The target is Type-4 uracil-DNA glycosylase: MPSLLLPGLKECQRCHLYQGATQVVPGDGTVLSSIVFVGEGPGREEDEQGKPFVGRAGQLLNKILADIGVQRQRIYITNTVKCRPPNNRTPFPKELEACSYWLDKELNLIRPKVVVALGSTAFSYFGGRNITRCRGQQIRIKDFILIPTFHPAYLLRNRRSAIYYKVVADILRAFKIIGDVAYDC

The starting antibody Fv, with heavy (H:) and light (L:) chains each numbered sequentially and target residues left unprefixed, is: VH: QVQLQQSGPGLVKPSQTLSLTCGISGDSISSTDVMWNWLRQSPSRGLEWLGRTYYAKTWFNDYAVSMKSRITINPDTSRNQFSLQLNSVTPEDTAVYYCARLTQDYDEDGPIGFDVWGRGTLVTVSS VL: QSVLTQPPSASGTPGQRVTISCSGSSSNIGDHPVNWYQQVPGKPPKLLIYYDDERPSGVSDRFSGSKSGTSASLAISGLQSEDEADYYCEAADNSLGYGVFGGGTKLTVL

Predicted starting complex, target first:
């Protein structure tokens, strides 16, 4: 269990987000994964279920993974903040800074070859700006390659097929780097 | 039919506290799908967000960085209303003040926009 | 002073199509949905467009929004005298965590 590998996470009070959350939402998946997906934070369904990316945006991410032949259970997925921001507001910079402690620990424990940053908030954790210009780039970050792309929630609002396939291509590129490809049988 | 009814004095002397109240009808101040905001509008500064209050298991407040040292927004659940207090006002605080509801899109997991507004209250800060 | 830049004025004649621009940066328009508000003189603002291009119930389909990169645009087709108003764009900003407004555009119908 990812939560058993991060002592103190479930009791975390490093910022005020815990006050509005139902529970802490730990990262989910195998800690042996070569790929880590990082989103912004829990939404309503994630907060209620205690699992990341299980709401509508998470279901769309599952569809994208299925389109490239990857089962979600084969990746590790997490967020920059582990508590749902009250009323789904964007996390404030101080909340992101406080909660970065846990993402630092996840990345040091997993030591992925590739990290996919889903959206601008996740990209900013790695020092990135301008997700629109940078999406799909392969950015060397010390011990891994970072690939920024749009958050799946953006696709829910922007149903254009071109944007969808750009995100699919970005994610597929991440798996090509680690040798896990959609074309595995 | 959600409506916001603003009240409060239209004239405040410099260095005093500006106080306004916004009453809510057709919705609950404790609704978890909305945030309750104060904004203002002046010719020199345009439309400017000041802060908000909202309920999510407990009460939260967020304030504009520029206002943070002077502003307080309080909910009053018994009266279904929320207030604005702005301390140490100067003539630069002269503006039309609005309360507004910020609605969240439950399915899109984020704010839609300021969908209901009060009529506005002109507050003049003058000696 | 506005983080989001709009032209201070725009004009058109009845029946024409007018566009109003809103320029921002990667930290606001580039990363966040854009909303538009219409303000008739003497009245509060009214939500006109949200999430870049969605219309609330009761807003005419003559109003449309779009976004490209760090710029957004409001288009008004079939311009009518009732469209004479101030128009504001709004988007969240990464450094603040809350929405900022453009300086507004006064639309005059000639």
């Amino acid at each position: 269990m990812p939560s058993l590998l991060l002592p103190g996470l479930k009791e975390c009070q490093r910022c005020h987000l815990y006050q509005g959350a139902t529970q802490v939402v730990p990262g989910d998946g195998t800690v042996l994964s070569s790929i880590v997906f990082v989103g912004e934070g829990p939404g309503r369904e994630e907060d209620e279920q205690g699992k990341p990316f299980v709401g509508r945006a998470g279901q769309l991410l599952n569809k994208i993974l299925a389109d490239i032949g990857v089962q979600r259970q084969r990746i590790y997925i997490t967020n920059t903040v582990k508590c749902r921001p009250p009323n789904n507001r964007t996390p404030f910079p101080k909340e992101l800074e406080a909660c970065s402690y846990w993402l630092d620990k996840e990345l040091n424990l997993i030591r992925p070859k590739v990290v996919v940053a889903l959206g601008s908030t996740a990209f900013s954790y790695f020092g990135g700006r301008n997700i629109t210009r940078c999406r799909g780039q392969q950015i060397r970050i010390k011990d891994f390659i970072l690939i920024p792309t749009f958050h799946p929630a953006y696709l829910l609002r922007n149903r254009r097929s071109a944007i969808y396939y750009k995100v699919v291509a970005d994610i597929l590129r991440a798996f090509k780097i680690i040798g896990d490809v959609a074309y595995d049988c | 039919q959600v409506q916001l009814q603003q009240s409060g004095p239209g004239l405040v002397k410099p260095s005093q506290t500006l106080s306004l109240t916004c009453g809510i009808s057709g919705d609950s101040i404790s609704s978890t799908d909305v945030m309750w905001n104060w904004l203002r509008q002046s010719p020199s500064r345009g439309l400017e967000w000041l802060g908000r209050t909202y309920y999510a298991k407990t009460w939260f407040n967020d304030y504009a960085v520029s206002m943070k040292s002077r502003i307080t927004i309080n909910p009053d659940t018994s009266r279904n209303q929320f207030s604005l207090q702005l301390n140490s006002v100067t003539p630069e605080d002269t503006a039309v003040y609005y309360c507004a509801r910020l609605t969240q899109d439950y399915d899109e997991d984020g704010p839609i926009g300021f969908d209901v507004w009060g009529r506005g209250t002109l507050v003049t800060v003058s000696s | 002073q506005s983080v989001l830049t709009q032209p201070p004025s725009a004009s058109g004649t009845p029946g024409q199509r007018v566009t109003i621009s809103c320029s921002g940066s990667s930290s606001n328009i580039g990363d966040h949905p854009v909303n538009w508000y219409q303000q008739v003189p003497g009245k509060p603002p009214k939500l006109l467009i949200y999430y870049d291009d969605e219309r609330p119930s009761g807003v005419s389909d003559r109003f449309s929004g779009s976004k490209s990169g760090t710029s957004a645009s409001l288009a008004i087709s079939g311009l009518q005298s009732e469209d004479e108003a101030d128009y504001y764009c709004e988007a969240a900003d990464n450094s603040l965590g809350y929405g900022v407004f453009g300086g507004g555009t006064k639309l005059t119908v000639l």

All structures and binding effects described here are model predictions, not experimental findings.

## Mutant 1: L:Ser26

With glycine in place of L:Ser26, the mutant is predicted to outperform the starting design and becomes the baseline. This CDR-L1 serine rests against Asn130, in a target loop, whereas the glycine forms a backbone-to-backbone hydrogen bond with it. L:Gly30 also gains backbone bonds to Ile131 and Thr132, and L:Asp31 reaches Arg129. Glycine's flexibility probably lets the whole loop settle against the target's main chain.

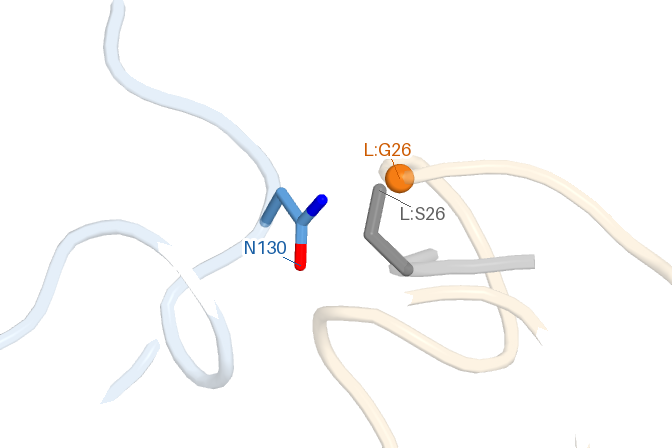
Glycine in place of L:Ser26 near Asn130, with the old side chain in gray, the new residue in orange and the target in blue. Each close-up shows one of several predicted models, with close polar atoms joined by dashes; the description keeps to bonds found in a majority of the models.

## Mutant 2: H:Arg52

Aspartate in place of H:Arg52 sends predicted binding sharply downward. The CDR-H2 arginine lies close to the like-charged Arg89, so an acid might seem a natural partner. Yet the mutant cannot be placed reliably on the target, leaving no contacts to explain the loss. The long arginine may support the surrounding antibody structure.

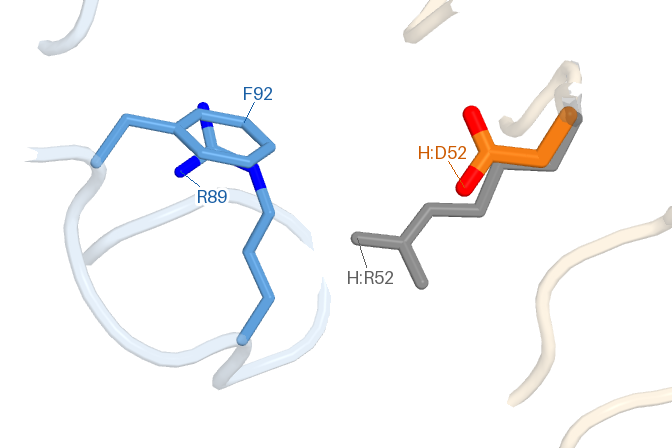
Aspartate in place of H:Arg52, laid onto the earlier pose beside Arg89 and Phe92.

## Mutant 3: H:Asp109 and L:Gly30

Against glutamate in place of H:Asp109 together with serine in place of L:Gly30, the predicted advantage goes to the baseline. In CDR-H3, the glutamate forms a salt bridge with Arg157 but gives up the aspartate's Asn88 contact and backbone bond to Arg157. The serine bonds to Asn130 and keeps a link to Thr132, but loses the main-chain pairing with Ile131 and Thr132. H:Glu108 and L:Asp31 also lose contacts. Either substitution could be responsible.

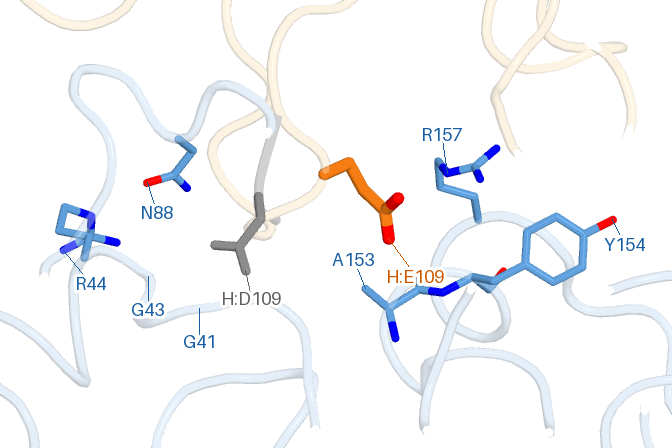
Glutamate in place of H:Asp109, with target residues including Arg44, Asn88 and Arg157.

## Mutant 4: H:Phe60 and L:Glu54

Asparagine in place of H:Phe60, combined with tryptophan in place of L:Glu54, underperforms the baseline by a wide margin in the predictions. The CDR-H2 phenylalanine lies against Gln19, Gly20 and Pro86, while the CDR-L2 glutamate touches Arg157 and pairs with Arg159. The mutant discards both an aromatic surface and a complementary charge, and its binding geometry is too uncertain to tell their effects apart.

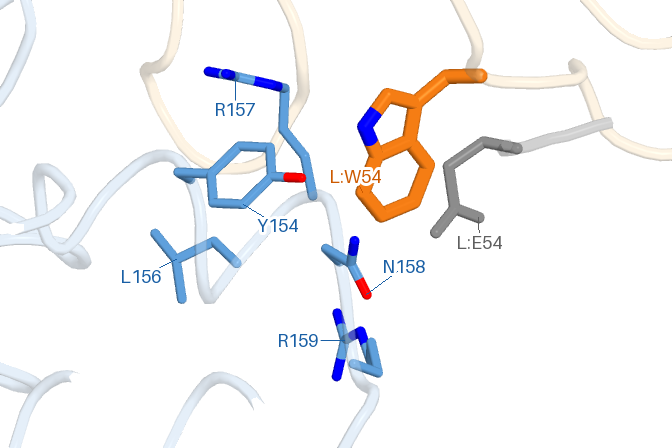
Tryptophan in place of L:Glu54, with target residues including Arg157 and Arg159.

## Mutant 5: H:Phe60

With serine in place of H:Phe60, expected binding falls steeply, and again no dependable pose emerges. Here the loss of the ring is isolated. A small polar side chain presumably cannot cover the patch formed by Gln19, Gly20 and Pro86, and this could also account for much of the previous result.

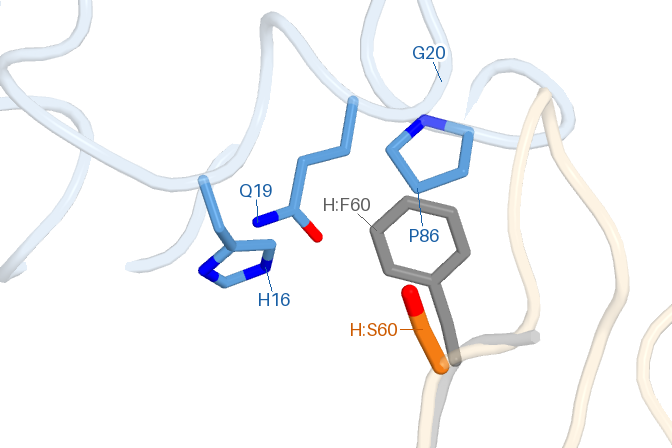
Serine in place of H:Phe60, laid onto the earlier pose near His16, Gln19, Gly20 and Pro86.

## Mutant 6: H:Phe60 and L:Glu54

For tryptophan in place of H:Phe60 with glutamine in place of L:Glu54, the computed advantage goes to the mutant, and both substitutions enter the baseline. The larger ring keeps the phenylalanine's contacts and extends to His16. The glutamine trades the Arg159 salt bridge for a hydrogen bond to the backbone of Arg157. Broader aromatic coverage fits the earlier results at H:60, although neither substitution can be credited alone.

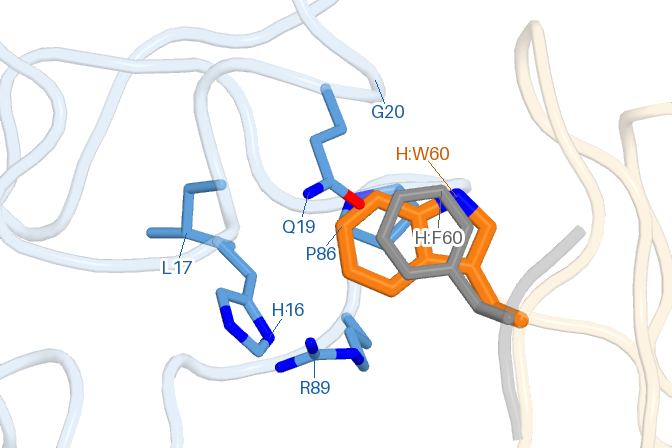
Tryptophan in place of H:Phe60, with target residues including His16, Gln19, Gly20 and Pro86.

## Mutant 7: L:Asp31

Serine in place of L:Asp31 is predicted to underperform the baseline badly. The aspartate nestles against Ser120, Arg129 and Asn130 and hydrogen-bonds to the backbone of Asn130 and Ile131. Serine retains only a main-chain bond to Ser120, and the bonds from L:Gly26 to Asn130 and L:Gly30 to Ile131 disappear too. The carboxylate appears to anchor CDR-L1 as a whole.

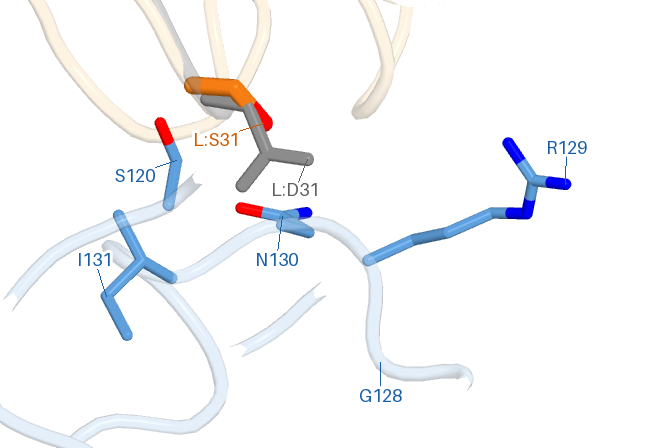
Serine in place of L:Asp31, with target residues including Ser120, Arg129, Asn130 and Ile131.

## Mutant 8: L:Leu96

Valine in place of L:Leu96 leaves modelled binding about level, and the baseline keeps leucine. Both side chains only graze Phe92 and Pro93 from CDR-L3. At this edge of the interface, shortening a hydrophobic side chain seems to matter little.

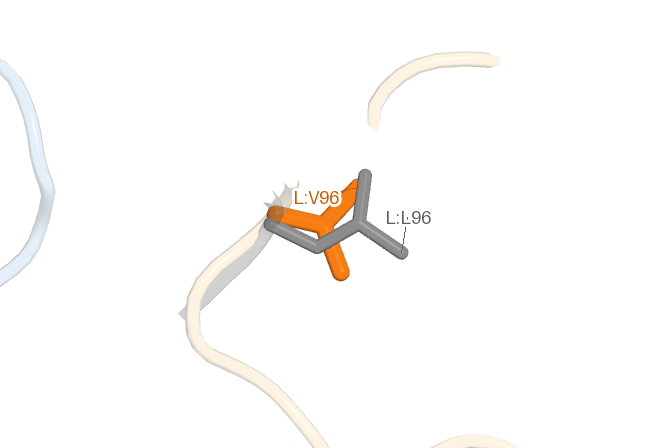
Valine in place of L:Leu96, with no target residue near enough to be drawn.

## Mutant 9: H:Tyr54 and H:Asp105

Against tryptophan in place of H:Tyr54 plus glutamate in place of H:Asp105, the baseline holds a large predicted advantage. The CDR-H2 tyrosine sits against Pro86 and hydrogen-bonds to Arg89, while the CDR-H3 aspartate only brushes Arg157. The mutant has no trustworthy pose. Crowding by the larger ring and loss of the hydroxyl are plausible causes, but the glutamate may contribute.

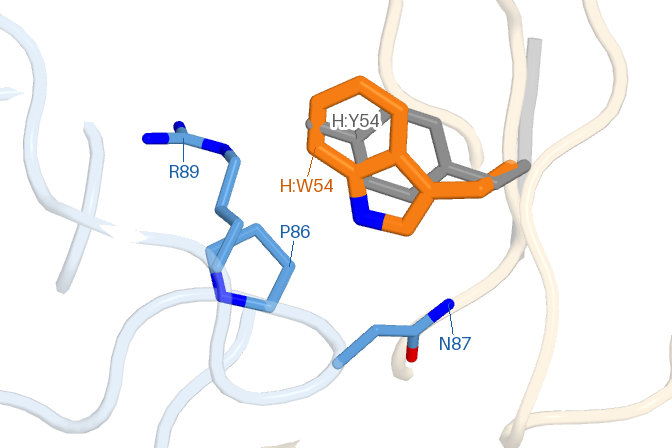
Tryptophan in place of H:Tyr54, laid onto the earlier pose beside Pro86, Asn87 and Arg89.

## Mutant 10: H:Glu108

With serine in place of H:Glu108, the mutant is expected to outperform the baseline and replaces it. The glutamate leans against Leu156, a hydrophobic neighbor with little to offer its charge. The serine instead bonds to Arg157 through its own backbone, suggesting that a smaller residue helps CDR-H3 fit against this helix. The gain comes despite a lost salt bridge between framework H:Asp62 and Arg89.

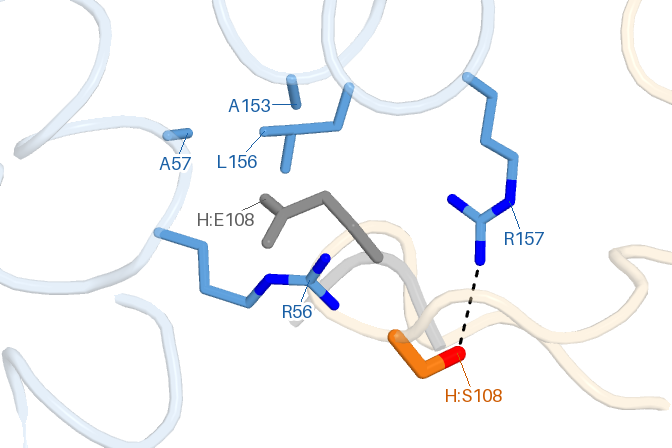
Serine in place of H:Glu108, with target residues including Arg56, Leu156 and Arg157.

## Mutant 11: H:Tyr54

Phenylalanine in place of H:Tyr54 moves predicted binding downward. The ring still meets Pro86 and Asn87, but without the hydroxyl it cannot hydrogen-bond to Arg89. Farther away, H:Gly110 and L:Gln54 lose their bonds to Arg157. A new bond from H:Lys57 to Thr22 and the restored H:Asp62 salt bridge do not compensate, so the hydroxyl may help set the antibody's overall position.

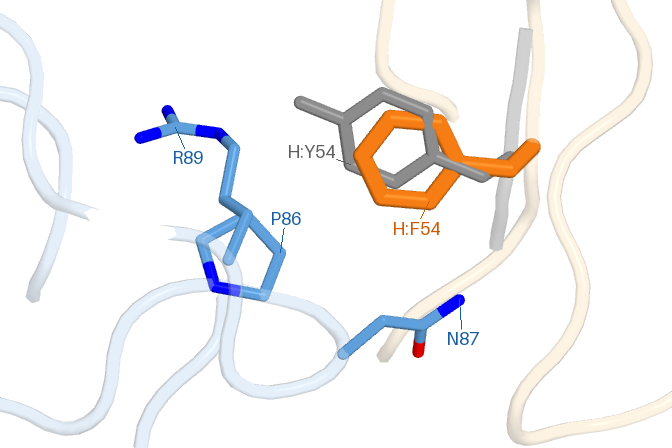
Phenylalanine in place of H:Tyr54, beside Pro86, Asn87 and Arg89.

## Mutant 12: H:Gly110

Asparagine in place of H:Gly110 cedes the computed advantage to the baseline. The glycine's backbone bonds to Arg157, whereas the asparagine bonds to the backbone of Ala153. H:Tyr106, H:Ser108 and H:Ile112 all lose their hold on Arg157, although H:Asp105 moves against it and the H:Lys57 and H:Asp62 gains recur. The added side chain probably disturbs the CDR-H3 shape that cradles this arginine.

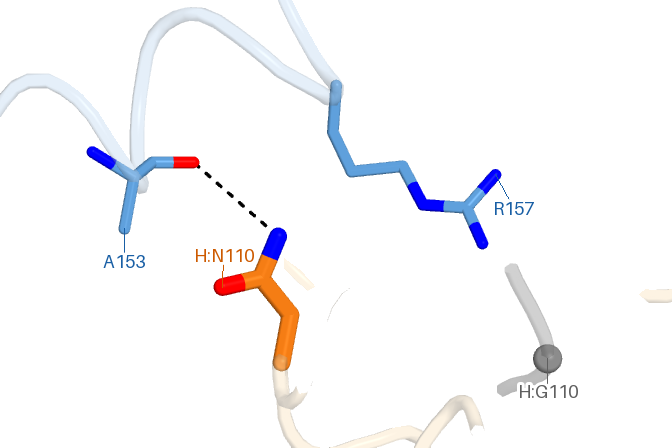
Asparagine in place of H:Gly110 near Ala153 and Arg157, with the old binder laid onto the new pose.

## Mutant 13: L:Tyr51

Phenylalanine in place of L:Tyr51 roughly matches the baseline in predicted binding and is not carried forward. The CDR-L2 tyrosine contacts Tyr154 and Arg157, and the phenylalanine keeps only Tyr154. Unlike the hydroxyl of H:Tyr54, this one has no hydrogen bond to the target, which may be why it is dispensable.

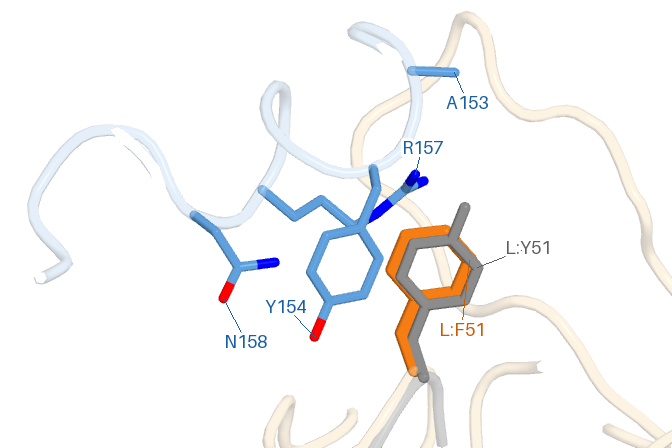
Phenylalanine in place of L:Tyr51, with target residues including Tyr154 and Arg157.

## Mutant 14: L:Asp31

Glutamine in place of L:Asp31 drives expected binding far downward. It touches Ser120 but reproduces none of the aspartate's hydrogen bonds, and backbone links from L:Gly26 to Asn130 and L:Gly30 to Thr132 are lost. Since shorter and longer neutral residues both fare poorly, the site probably favors aspartate's charge and reach, which suit backbone NH groups near the start of a helix.

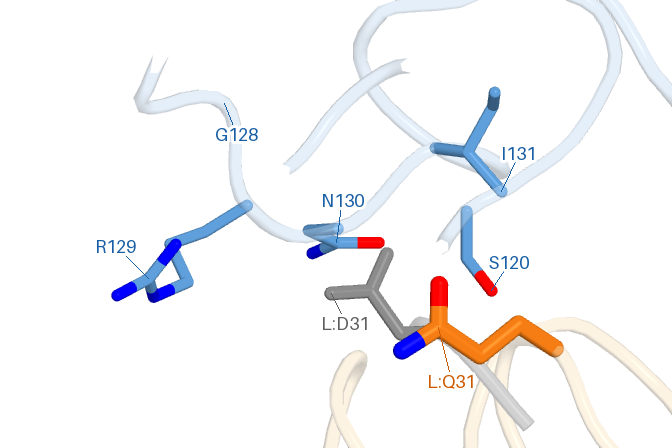
Glutamine in place of L:Asp31, with target residues including Ser120, Arg129, Asn130 and Ile131.

## Mutant 15: H:Tyr54

Between glycine in place of H:Tyr54 and the baseline, the predictions favor the baseline. Glycine loses the Pro86 contact and the Arg89 bond and scarcely reaches Asn87. H:Ser31 and H:Trp60 pick up bonds to Asn87, which may cushion the loss, but H:Trp60 leaves Gln19 and L:Tyr51 leaves Arg157. As with phenylalanine, removing the link to Arg89 accompanies changes across the interface.

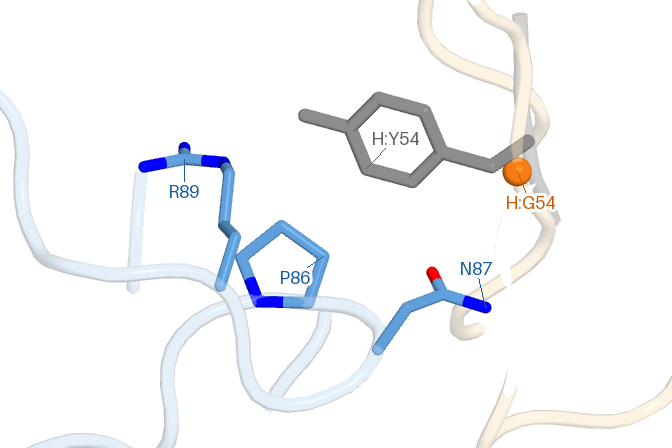
Glycine in place of H:Tyr54, near Pro86, Asn87 and Arg89.

## Mutant 16: H:Tyr55 and L:Gly30

Glycine in place of H:Tyr55, paired with aspartate in place of L:Gly30, is computed to underperform the baseline greatly. H:55 keeps its backbone bond to Asn87, but its CDR-H2 neighbors H:Ala56 and H:Lys57 lose Pro86 and Gly20, while other heavy-chain bonds form. The aspartate engages Asn130 at the expense of the bonds to Ile131 and Thr132. This echoes the serine at L:30, though neither is tested alone.

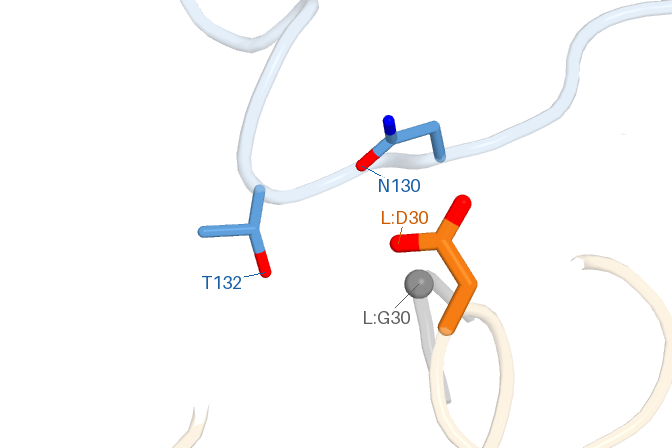
Aspartate in place of L:Gly30, beside Asn130 and Thr132.

## Mutant 17: L:Tyr98

Tryptophan in place of L:Tyr98 lowers predicted binding, so tyrosine stays. The CDR-L3 tyrosine only skims Phe92, and the tryptophan has no consistent target contact. H:Tyr106, H:Gly110 and H:Ile112 lose Arg157, while H:Asp105 gains it and H:Asp107 forms a salt bridge with Arg56. The effect looks indirect, perhaps from the larger ring displacing CDR-H3.

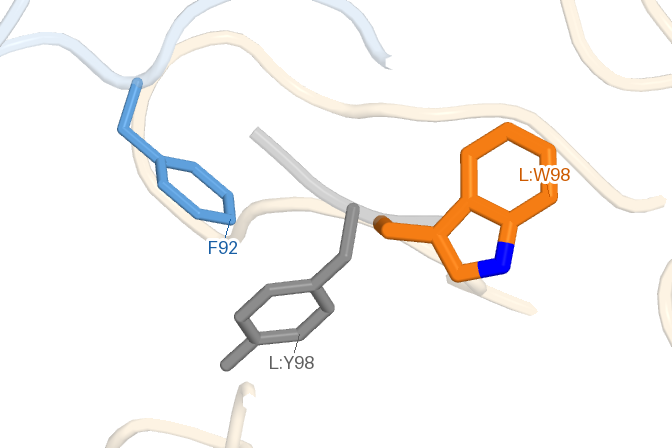
Tryptophan in place of L:Tyr98, near Phe92.

## What the predictions favor

The best design is mutant 10, which carries glycine in place of L:Ser26, tryptophan in place of H:Phe60, glutamine in place of L:Glu54 and serine in place of H:Glu108. It is predicted to bind far better than the starting design, with a confidently modelled interface.

Its sequence is: VH: QVQLQQSGPGLVKPSQTLSLTCGISGDSISSTDVMWNWLRQSPSRGLEWLGRTYYAKTWWNDYAVSMKSRITINPDTSRNQFSLQLNSVTPEDTAVYYCARLTQDYDSDGPIGFDVWGRGTLVTVSS VL: QSVLTQPPSASGTPGQRVTISCSGSGSNIGDHPVNWYQQVPGKPPKLLIYYDDQRPSGVSDRFSGSKSGTSASLAISGLQSEDEADYYCEAADNSLGYGVFGGGTKLTVL

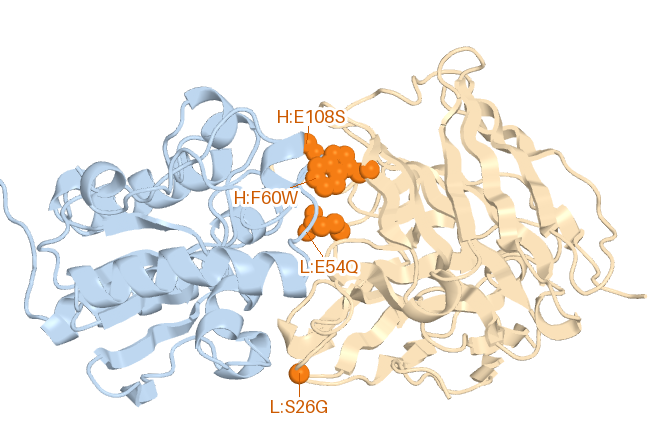
The final complex, with the target in pale blue, the binder in pale orange and the side chains that differ from the start as orange spheres.

Around Pro86, the predictions favor aromatic side chains with distinct roles. H:60 suits a large ring that spans His16, Gln19 and Pro86, while H:54 suits tyrosine, whose ring covers Pro86 and Asn87 and whose hydroxyl reaches Arg89. Nearby H:Arg52 is best not swapped for aspartate, despite its like-charged neighbor.

At Arg129 through Thr132, the preference is for close main-chain contact, with aspartate at L:31 as the anchor and glycine at L:26. Glycine also looks safest at L:30, though that evidence comes only from paired substitutions.

Arg157 is best engaged by the CDR-H3 backbone, with small residues at H:108 and H:110, supported by H:Ile112 and L:Gln54. L:51 accepts tyrosine or phenylalanine against Tyr154, and peripheral L:96 accepts leucine or valine.

The changes to avoid are small polar residues at H:60, neutral replacements for L:Asp31, loss of the H:Tyr54 hydroxyl, and added bulk at H:110 or L:98. A new salt bridge is a poor guide by itself, since several mutants gain one and still lose predicted binding as their hydrogen bonds and close contacts elsewhere give way.